Nanobody mutations against a sulfurtransferase

The target is a sulfurtransferase from an Omnitrophica bacterium.

Target sequence: MPKSFKEFVQEARESGIPEIDAKTLKEKMERGDRFVLIDVRDTEDRENGTIPGAIHLSKGKLELKIADEISDPKEEIVLHCGGGSRSLLAAKSLREMGYENVTSLAGGYRGWKELQ

Starting nanobody, numbered sequentially along its chain: EVQLVESGGGLVQAGGSLGLSCSASGLSFSLSAMGWYRQAPGKQREFVARIDGEGNTKYADTVKGRFTISRDNAKNTVYLQMNSLKPEDTAVYYCSSKLSHQPEYWGQGTLVTVSS

Predicted complex (target, then binder):
């Protein structure tokens, strides 16, 4: 039987991928932390709003493009999607590629929007 | 090392046109927001135009309709086409880049002088 999406996301969480919430992300931005925020949503999802400073690399292109764009494995990267599930999987994928400092935004864009 | 090199500045008569370019290296150009700022003698540096990695543009009110920012990701170059120039446009023009929440980088500037 194929693994369910829910099981797959839970395995990523249990593998130790760090997560932060929208309040913590806001605090990082307000204190001027140096990091790269990546939106992995599809293009059409961004029509209803984006998080300030987020760059766009959709989940489908992320692994293909990330090493050419961000080559330093120590770079602090925060990934987000709409709700936090796709970005958690993406963070695990980048960790497997050798990125050492990758965090997923719990609650995604929707959680960010609610905090505003 | 991020390097931004502006070119195309010079002396032009009021009503004339001038094109600036900025060659970029050492950065994720296609993902970076690129911008132009200017600083006249005795004044603070002011925003002129910005283009993000998706091609969305923003302009200062004082230049709307006269200036056009564009980018060529294949050449890692951002351009500023300046038309209908006025003596008030006289300034040193600086190219800038910003990748997400990382530091903003600046070129050394190119002088534009608009004579009456």
């Amino acid at each position: 039987m194929p693994k369910s999406f829910k099981e797959f996301v839970q395995e990523a969480r249990e593998s130790g991928i760090p997560e932060i919430d929208a309040k913590t992300l806001k605090e990082k931005m307000e204190r001027g932390d140096r990091f790269v925020l990546i939106d992995v949503r599809d293009t059409e999802d961004r029509e209803n709003g984006t998080i300030p400073g987020a760059i766009h690399l959709s989940k489908g292109k992320l692994e293909l493009k990330i090493a050419d764009e961000i080559s330093d494995p120590k770079e602090e990267i925060v990934l987000h999607c709409g709700g936090g599930s796709r970005s958690l999987l993406a963070a695990k994928s980048l960790r497997e590629m050798g990125y050492e400092n990758v965090t997923s935004l719990a609650g995604g864009y929707r959680g960010w929007k609610e905090l505003q | 090392e991020v390097q931004l090199v502006e070119s195309g500045g010079g002396l032009v008569q009021a009503g004339g046109s001038l094109g600036l370019s900025c060659s970029a290296s050492g950065l994720s150009f296609s993902l970076s927001a690129m911008g132009w700022y200017r600083q006249a003698p005795g004044k603070q540096r002011e925003f002129v135009a910005r283009i993000d990695g998706e091609g969305n543009t923003k302009y200062a009110d004082t230049v709307k309709g006269r200036f056009t920012i564009s980018r060529d990701n294949a050449k890692n170059t951002v351009y500023l086409q300046m038309n209908s120039l006025k003596p008030e446009d006289t300034a040193v023009y600086y190219c800038s880049s910003k990748l997400s929440h990382q530091p903003e980088y600046w070129g050394q500037g190119t002088l534009v002088t608009v004579s009456s």

All structures and all gains or losses in binding are computed predictions, unconfirmed by measurement.

What happens if the nanobody takes three hydrophobic mutations, S28F+L31I in CDR1 and L99F in CDR3?

Result: This is predicted to diminish binding greatly. Originally, binder S28 hydrogen-bonds to the backbone of target E69, while both leucines rest against target I55. The new shapes may fit poorly, but no reliable pose emerges to show why.

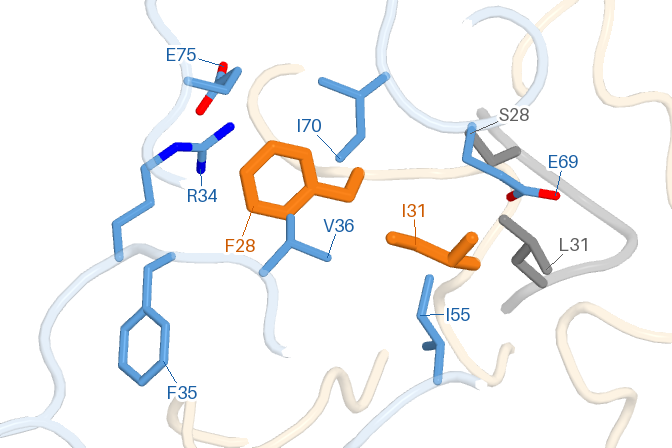
Binder L31I+S28F with target I55 and E69, showing old side chains gray, new ones orange and target residues blue. Each close-up shows one of several predicted models, with close polar atoms joined by dashes; only those that persist from model to model count as bonds in the text.

How does S100G+H101K+P103A, all in CDR3, compare with the start?

Result: It is predicted to be very harmful, and its placement is uncertain. Glycine lacks the hydroxyl with which S100 bonds to the backbone of target L37 and G53, and lysine lacks the ring that H101 lays against target M29 and F35.

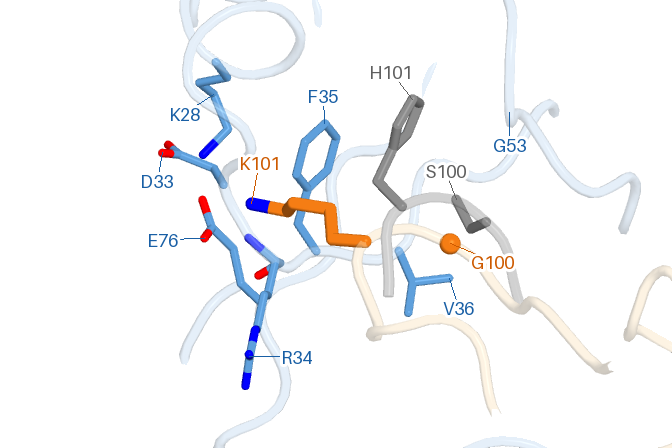
Binder H101K+S100G overlaid on the earlier pose, with target F35 and G53.

What about S28M+E54M+S100L, one mutation in each binding loop?

Result: The candidate is predicted to be strongly deleterious, with no dependable pose. These nonpolar side chains cannot reproduce the serines' hydrogen bonds or the salt bridge from binder E54 to target R46, which may explain the loss.

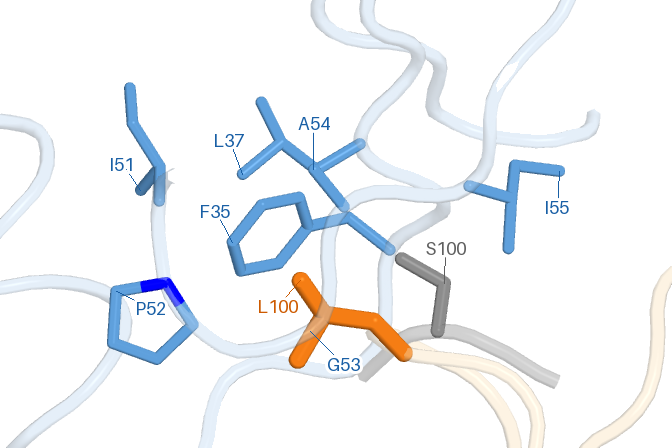
Binder S100L overlaid on the earlier pose, with target L37 and G53.

Where does L99F+H101F+Q102R in CDR3 take the starting design?

Result: It is predicted to boost binding and becomes the best design so far, so all three mutations carry forward. Binder F99 keeps the contact with target I55 and adds V36 and E69. F101 gives up histidine's hydrogen bond to target P52, but retains the backbone pairing with F35 and adds L37 to its packing against M29, F35 and G53. R102 turns a hydrogen bond with target E75 into a salt bridge and reaches the E69 backbone. Fuller hydrophobic packing and complementary charge plausibly outweigh the contacts lost by binder S28 and L31, though no single mutation can take the credit.

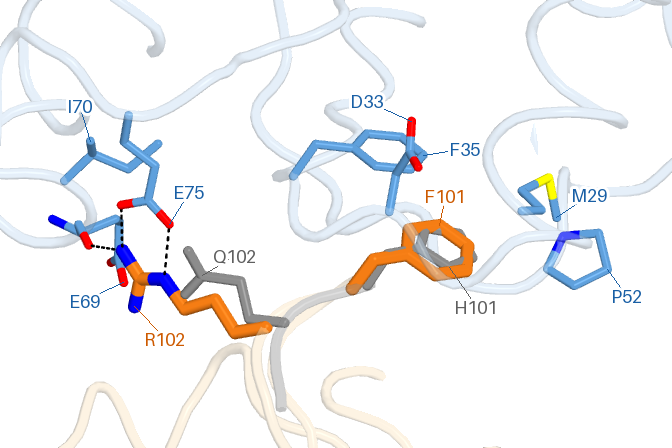
Binder H101F+Q102R with target M29, F35, E69 and E75.

On this new background, what does L31I+S100F+P103L do?

Result: Binding is predicted to diminish sharply, and the nanobody cannot be placed reliably. S100 lies against target V36 and bonds to nearby backbone, where a phenyl ring may find no room. Replacing P103 could also disturb packing against target R34.

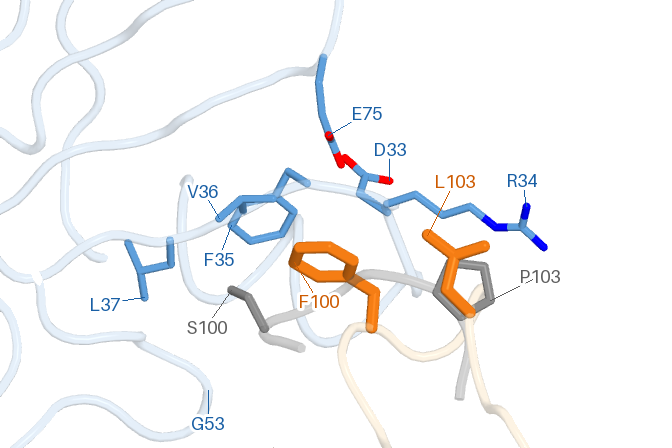
Binder S100F+P103L overlaid on the earlier pose, with target R34 and V36.

How does L31Y+S100V+F101Y fare, with two tyrosines and a compact valine?

Result: It is predicted to be highly deleterious, leaving the pose unresolved. Valine cannot make serine's side-chain hydrogen bonds, and Y101 brings a hydroxyl to a ring that sits among the target's nonpolar M29, F35 and L37. Either could contribute.

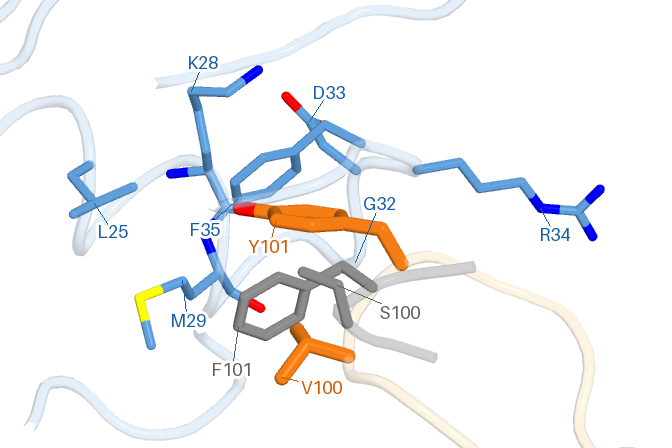
Binder F101Y+S100V overlaid on the earlier pose, with target M29 and F35.

What follows from L31S+E54D+F99M, which reduces bulk in all three loops?

Result: The combination is predicted to be harmful. Binder S31 hydrogen-bonds to target E69 and packs against I55 instead of L57, while D54 preserves the salt bridge to target R46. However, M99 keeps only I55 of phenylalanine's target partners, and R102 loses its bond to the target E69 backbone. Thinner packing at 99 is a plausible cause.

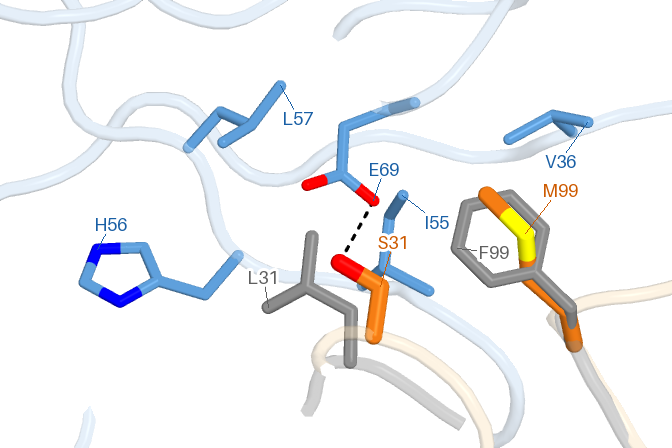
Binder L31S+F99M with target V36, I55 and E69.

What if L31I+S100Y+F101L moves an aromatic ring from position 101 to 100?

Result: This is predicted to diminish binding severely. No trustworthy pose is available, but tyrosine probably crowds the target backbone that S100 bonds to, and leucine may cover target M29 and F35 less well.

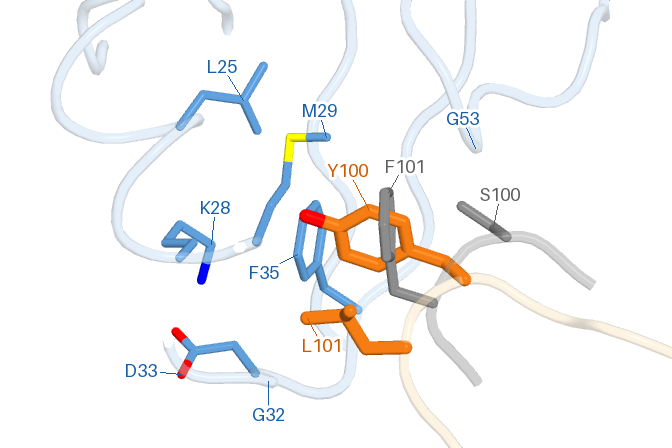
Binder S100Y+F101L overlaid on the earlier pose, with target M29, F35 and G53.

How does the nanobody respond to E54T+S100I+R102V, which removes two charges?

Result: The change is predicted to be very harmful, with no settled placement. It eliminates the groups that form salt bridges with target R46 and E75, along with the S100 hydroxyl, so the causes cannot be separated.

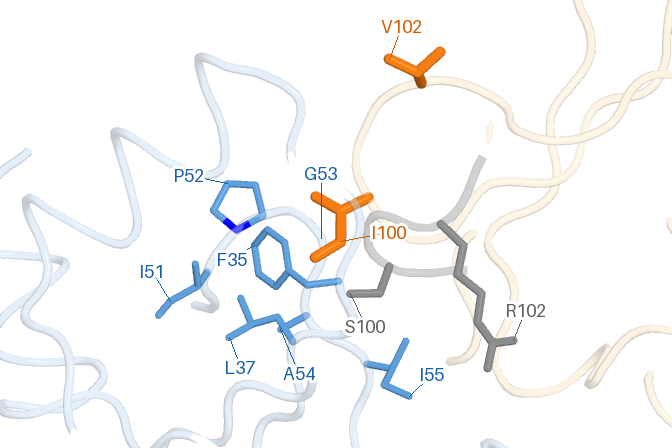
Binder S100I+R102V overlaid on the earlier pose, with target L37 and G53.

What should we expect from L31R+F99M+P103W?

Result: It is predicted to be deleterious. Binder R31 gains a salt bridge with target E69 and a bond to the H56 backbone, and W103 lies against target V36 and E75 rather than R34. Yet M99 again loses target V36 and E69, and R102 trades its E69 backbone bond for contacts with target R34 and F35. Both F99M candidates fall behind despite new contacts, suggesting that the ring matters.

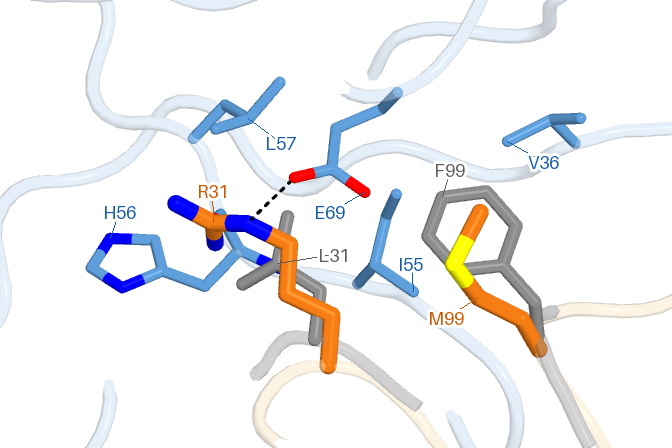
Binder L31R+F99M with target V36, H56 and E69.

And F99L+S100W+P103S, which redistributes bulk along CDR3?

Result: A steep drop in binding is predicted, and the new contacts are unknown. Tryptophan is probably too large for the S100 site, while leucine at 99 reached only target I55 in the starting design.

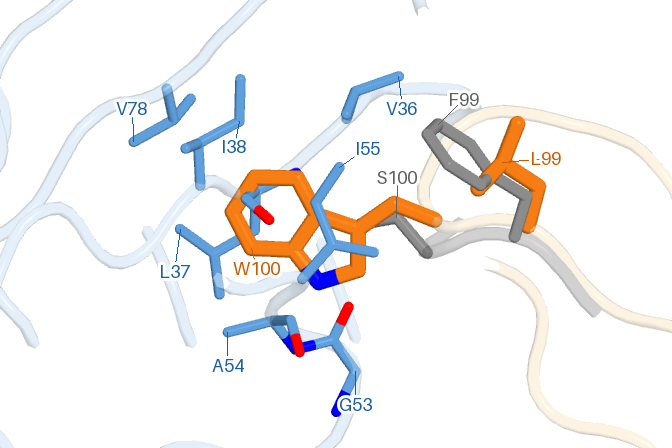
Binder S100W+F99L overlaid on the earlier pose, with target V36 and I55.

What comes of L31V+S100R+F101Y, with a different hydrogen-bond donor at 100?

Result: It is predicted to be strongly deleterious and yields no credible pose. Arginine's long, charged side chain seems unlikely to reach the backbone of target L37 and G53 with serine's close-range geometry.

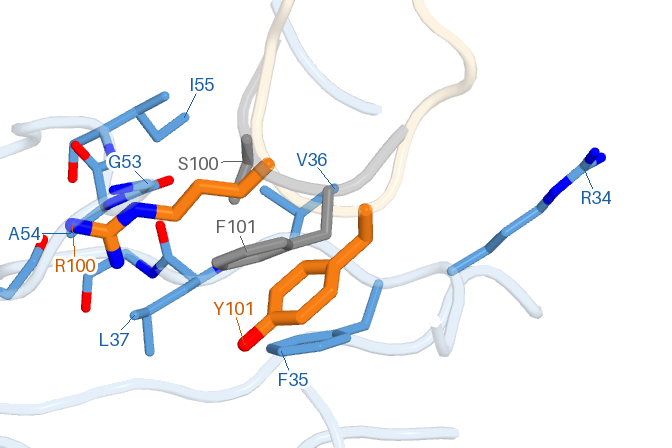
Binder F101Y+S100R overlaid on the earlier pose, with target F35, L37 and G53.

What is the effect of A33D+E54G+P103Q, spread across the three loops?

Result: It is predicted to be neutral and is not kept. Binder position 33 has no lasting target contact before or after, G54 loses the salt bridge to target R46, and Q103 only grazes target R34, where proline packed. Those two contacts appear dispensable.

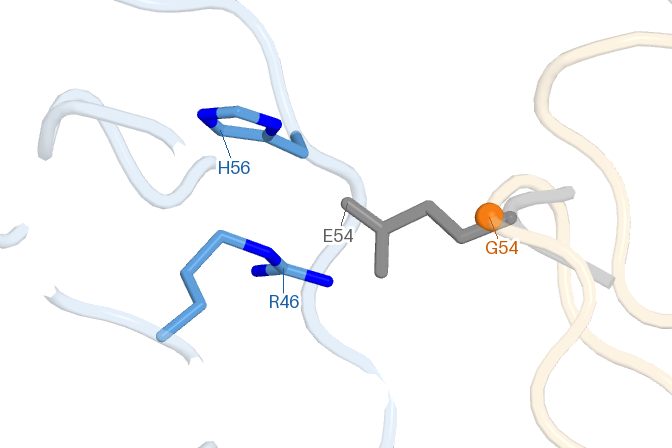
Binder E54G with target R46 and H56.

How about L31S+S100I+R102E, which reverses a CDR3 charge?

Result: Binding is predicted to diminish greatly, with the pose in doubt. Glutamate at 102 may repel target E75, arginine's salt-bridge partner, and isoleucine cannot supply the side-chain hydrogen bonds of S100.

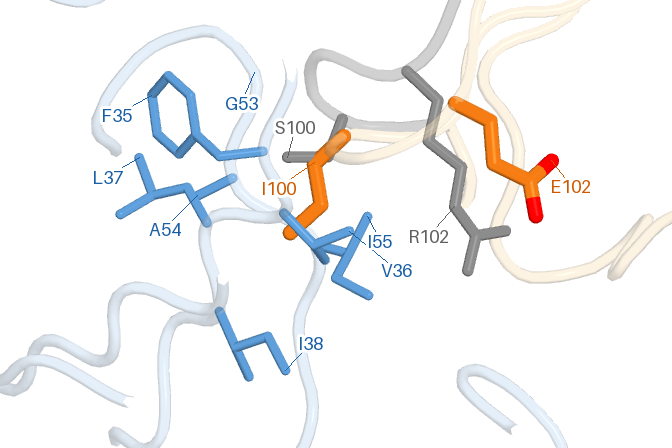
Binder S100I+R102E overlaid on the earlier pose, with target V36 and L37.

What if E54V+S100E+P103V shifts a negative charge from CDR2 to CDR3?

Result: This is predicted to be very harmful, and no clear binding arrangement emerges. Unlike serine, charged glutamate cannot donate a side-chain hydrogen bond, and burying it beside target V36 would probably be costly.

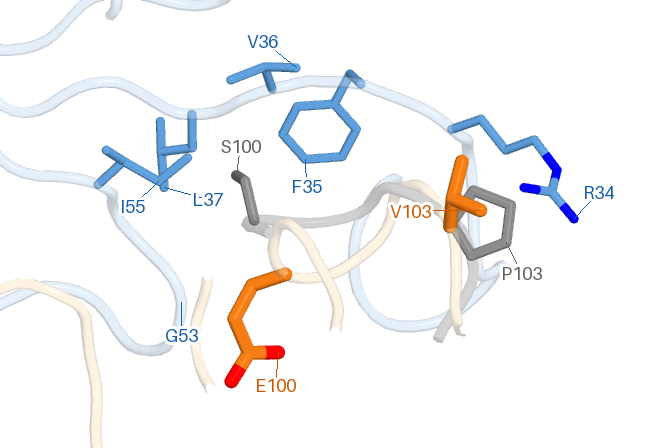
Binder S100E+P103V with target R34, V36 and G53.

Where does L31S+S100T+F101D land, keeping a hydroxyl at 100?

Result: It is predicted to be severely deleterious, without a reliable pose. Aspartate puts a charge where F101 meets the target's hydrophobic M29, F35 and L37. That alone could explain the loss, so threonine's own effect stays unknown.

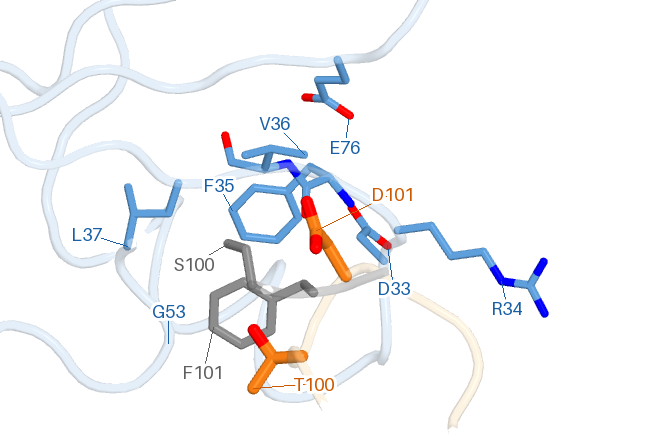
Binder F101D+S100T overlaid on the earlier pose, with target F35 and L37.

What does E54G+K98R+P103E, in CDR2 and CDR3, bring?

Result: It is predicted to be beneficial, and all three mutations join the best design so far. G54 gives up the salt bridge to target R46, position 98 still makes no persistent contact, and E103 merely brushes target R34. Binder L31 shifts from target L57 to I55. Glutamate might offer loose attraction to R34, but the contacts do not explain the gain.

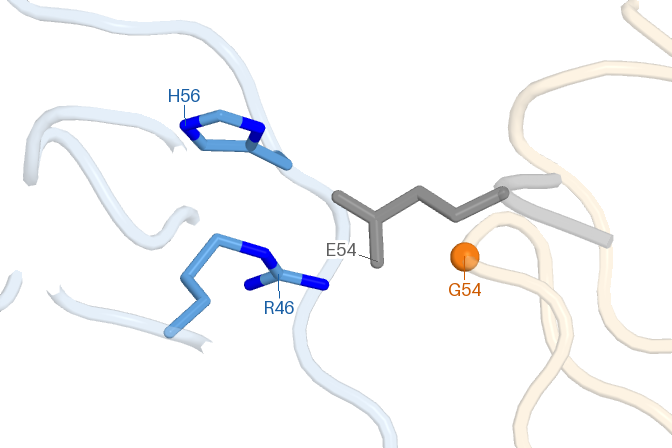
Binder E54G with target R46 and H56.

From there, how does L31R+S100L+F101N perform?

Result: It is predicted to diminish binding drastically, and its position on the target is unclear. Nonpolar leucine replaces a hydrogen-bonding serine, while polar asparagine replaces the ring against target M29 and F35, probably mismatching both sites.

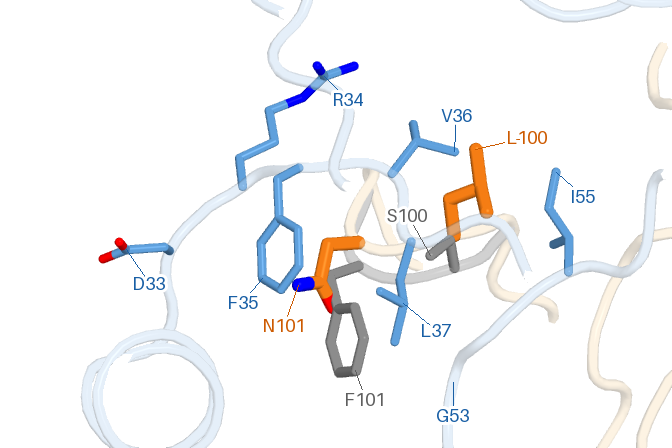
Binder F101N+S100L overlaid on the earlier pose, with target F35, L37 and G53.

And what of S28H+S100I+F101L?

Result: The candidate is predicted to be highly harmful, with no convincing pose. Histidine may disturb the hydrogen bond S28 now makes to target E69, but losing the S100 hydroxyl and F101 ring echoes earlier setbacks.

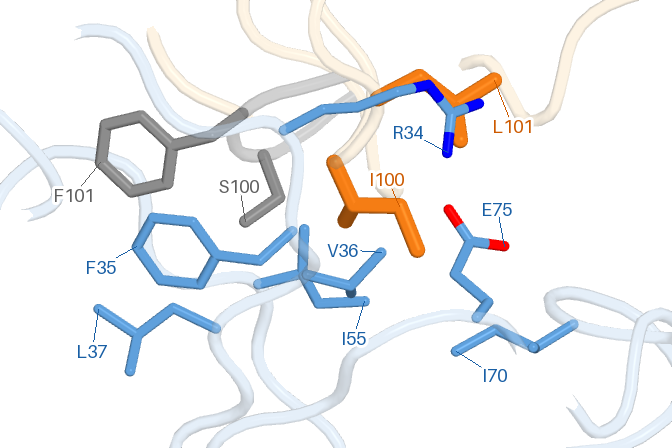
Binder S100I+F101L overlaid on the earlier pose, with target F35, V36 and L37.

The best design overall carries E54G+K98R+L99F+H101F+Q102R+P103E. It has a confidently modelled interface and is predicted to bind far better than the start.

Final sequence: EVQLVESGGGLVQAGGSLGLSCSASGLSFSLSAMGWYRQAPGKQREFVARIDGGGNTKYADTVKGRFTISRDNAKNTVYLQMNSLKPEDTAVYYCSSRFSFREEYWGQGTLVTVSS

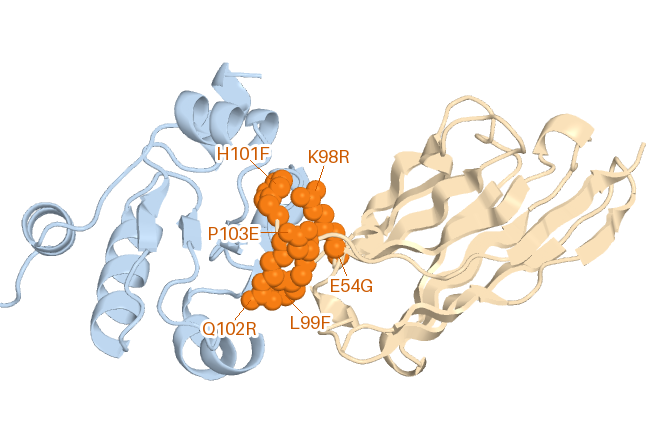
The final complex, with the target pale blue, the binder pale orange and mutated side chains as orange spheres.

So what does this target want from a binder? The predictions favor an interface carried by CDR3 positions 99 to 102. Phenylalanine at 99 spans target V36, I55 and E69. Small, polar serine at 100 bonds to the backbone of target L37 and G53. Phenylalanine at 101 covers target M29, F35 and L37, and positively charged arginine at 102 pairs with target E75. In CDR1, S28 adds a hydrogen bond to target E69 and L31 packs nearby, whereas the CDR2 salt bridge appears optional.

The predictions argue against giving up the rings at 99 and 101, removing the positive charge at 102 and, above all, replacing S100. Every candidate that alters this serine is predicted to bind far worse, although each carries other mutations too.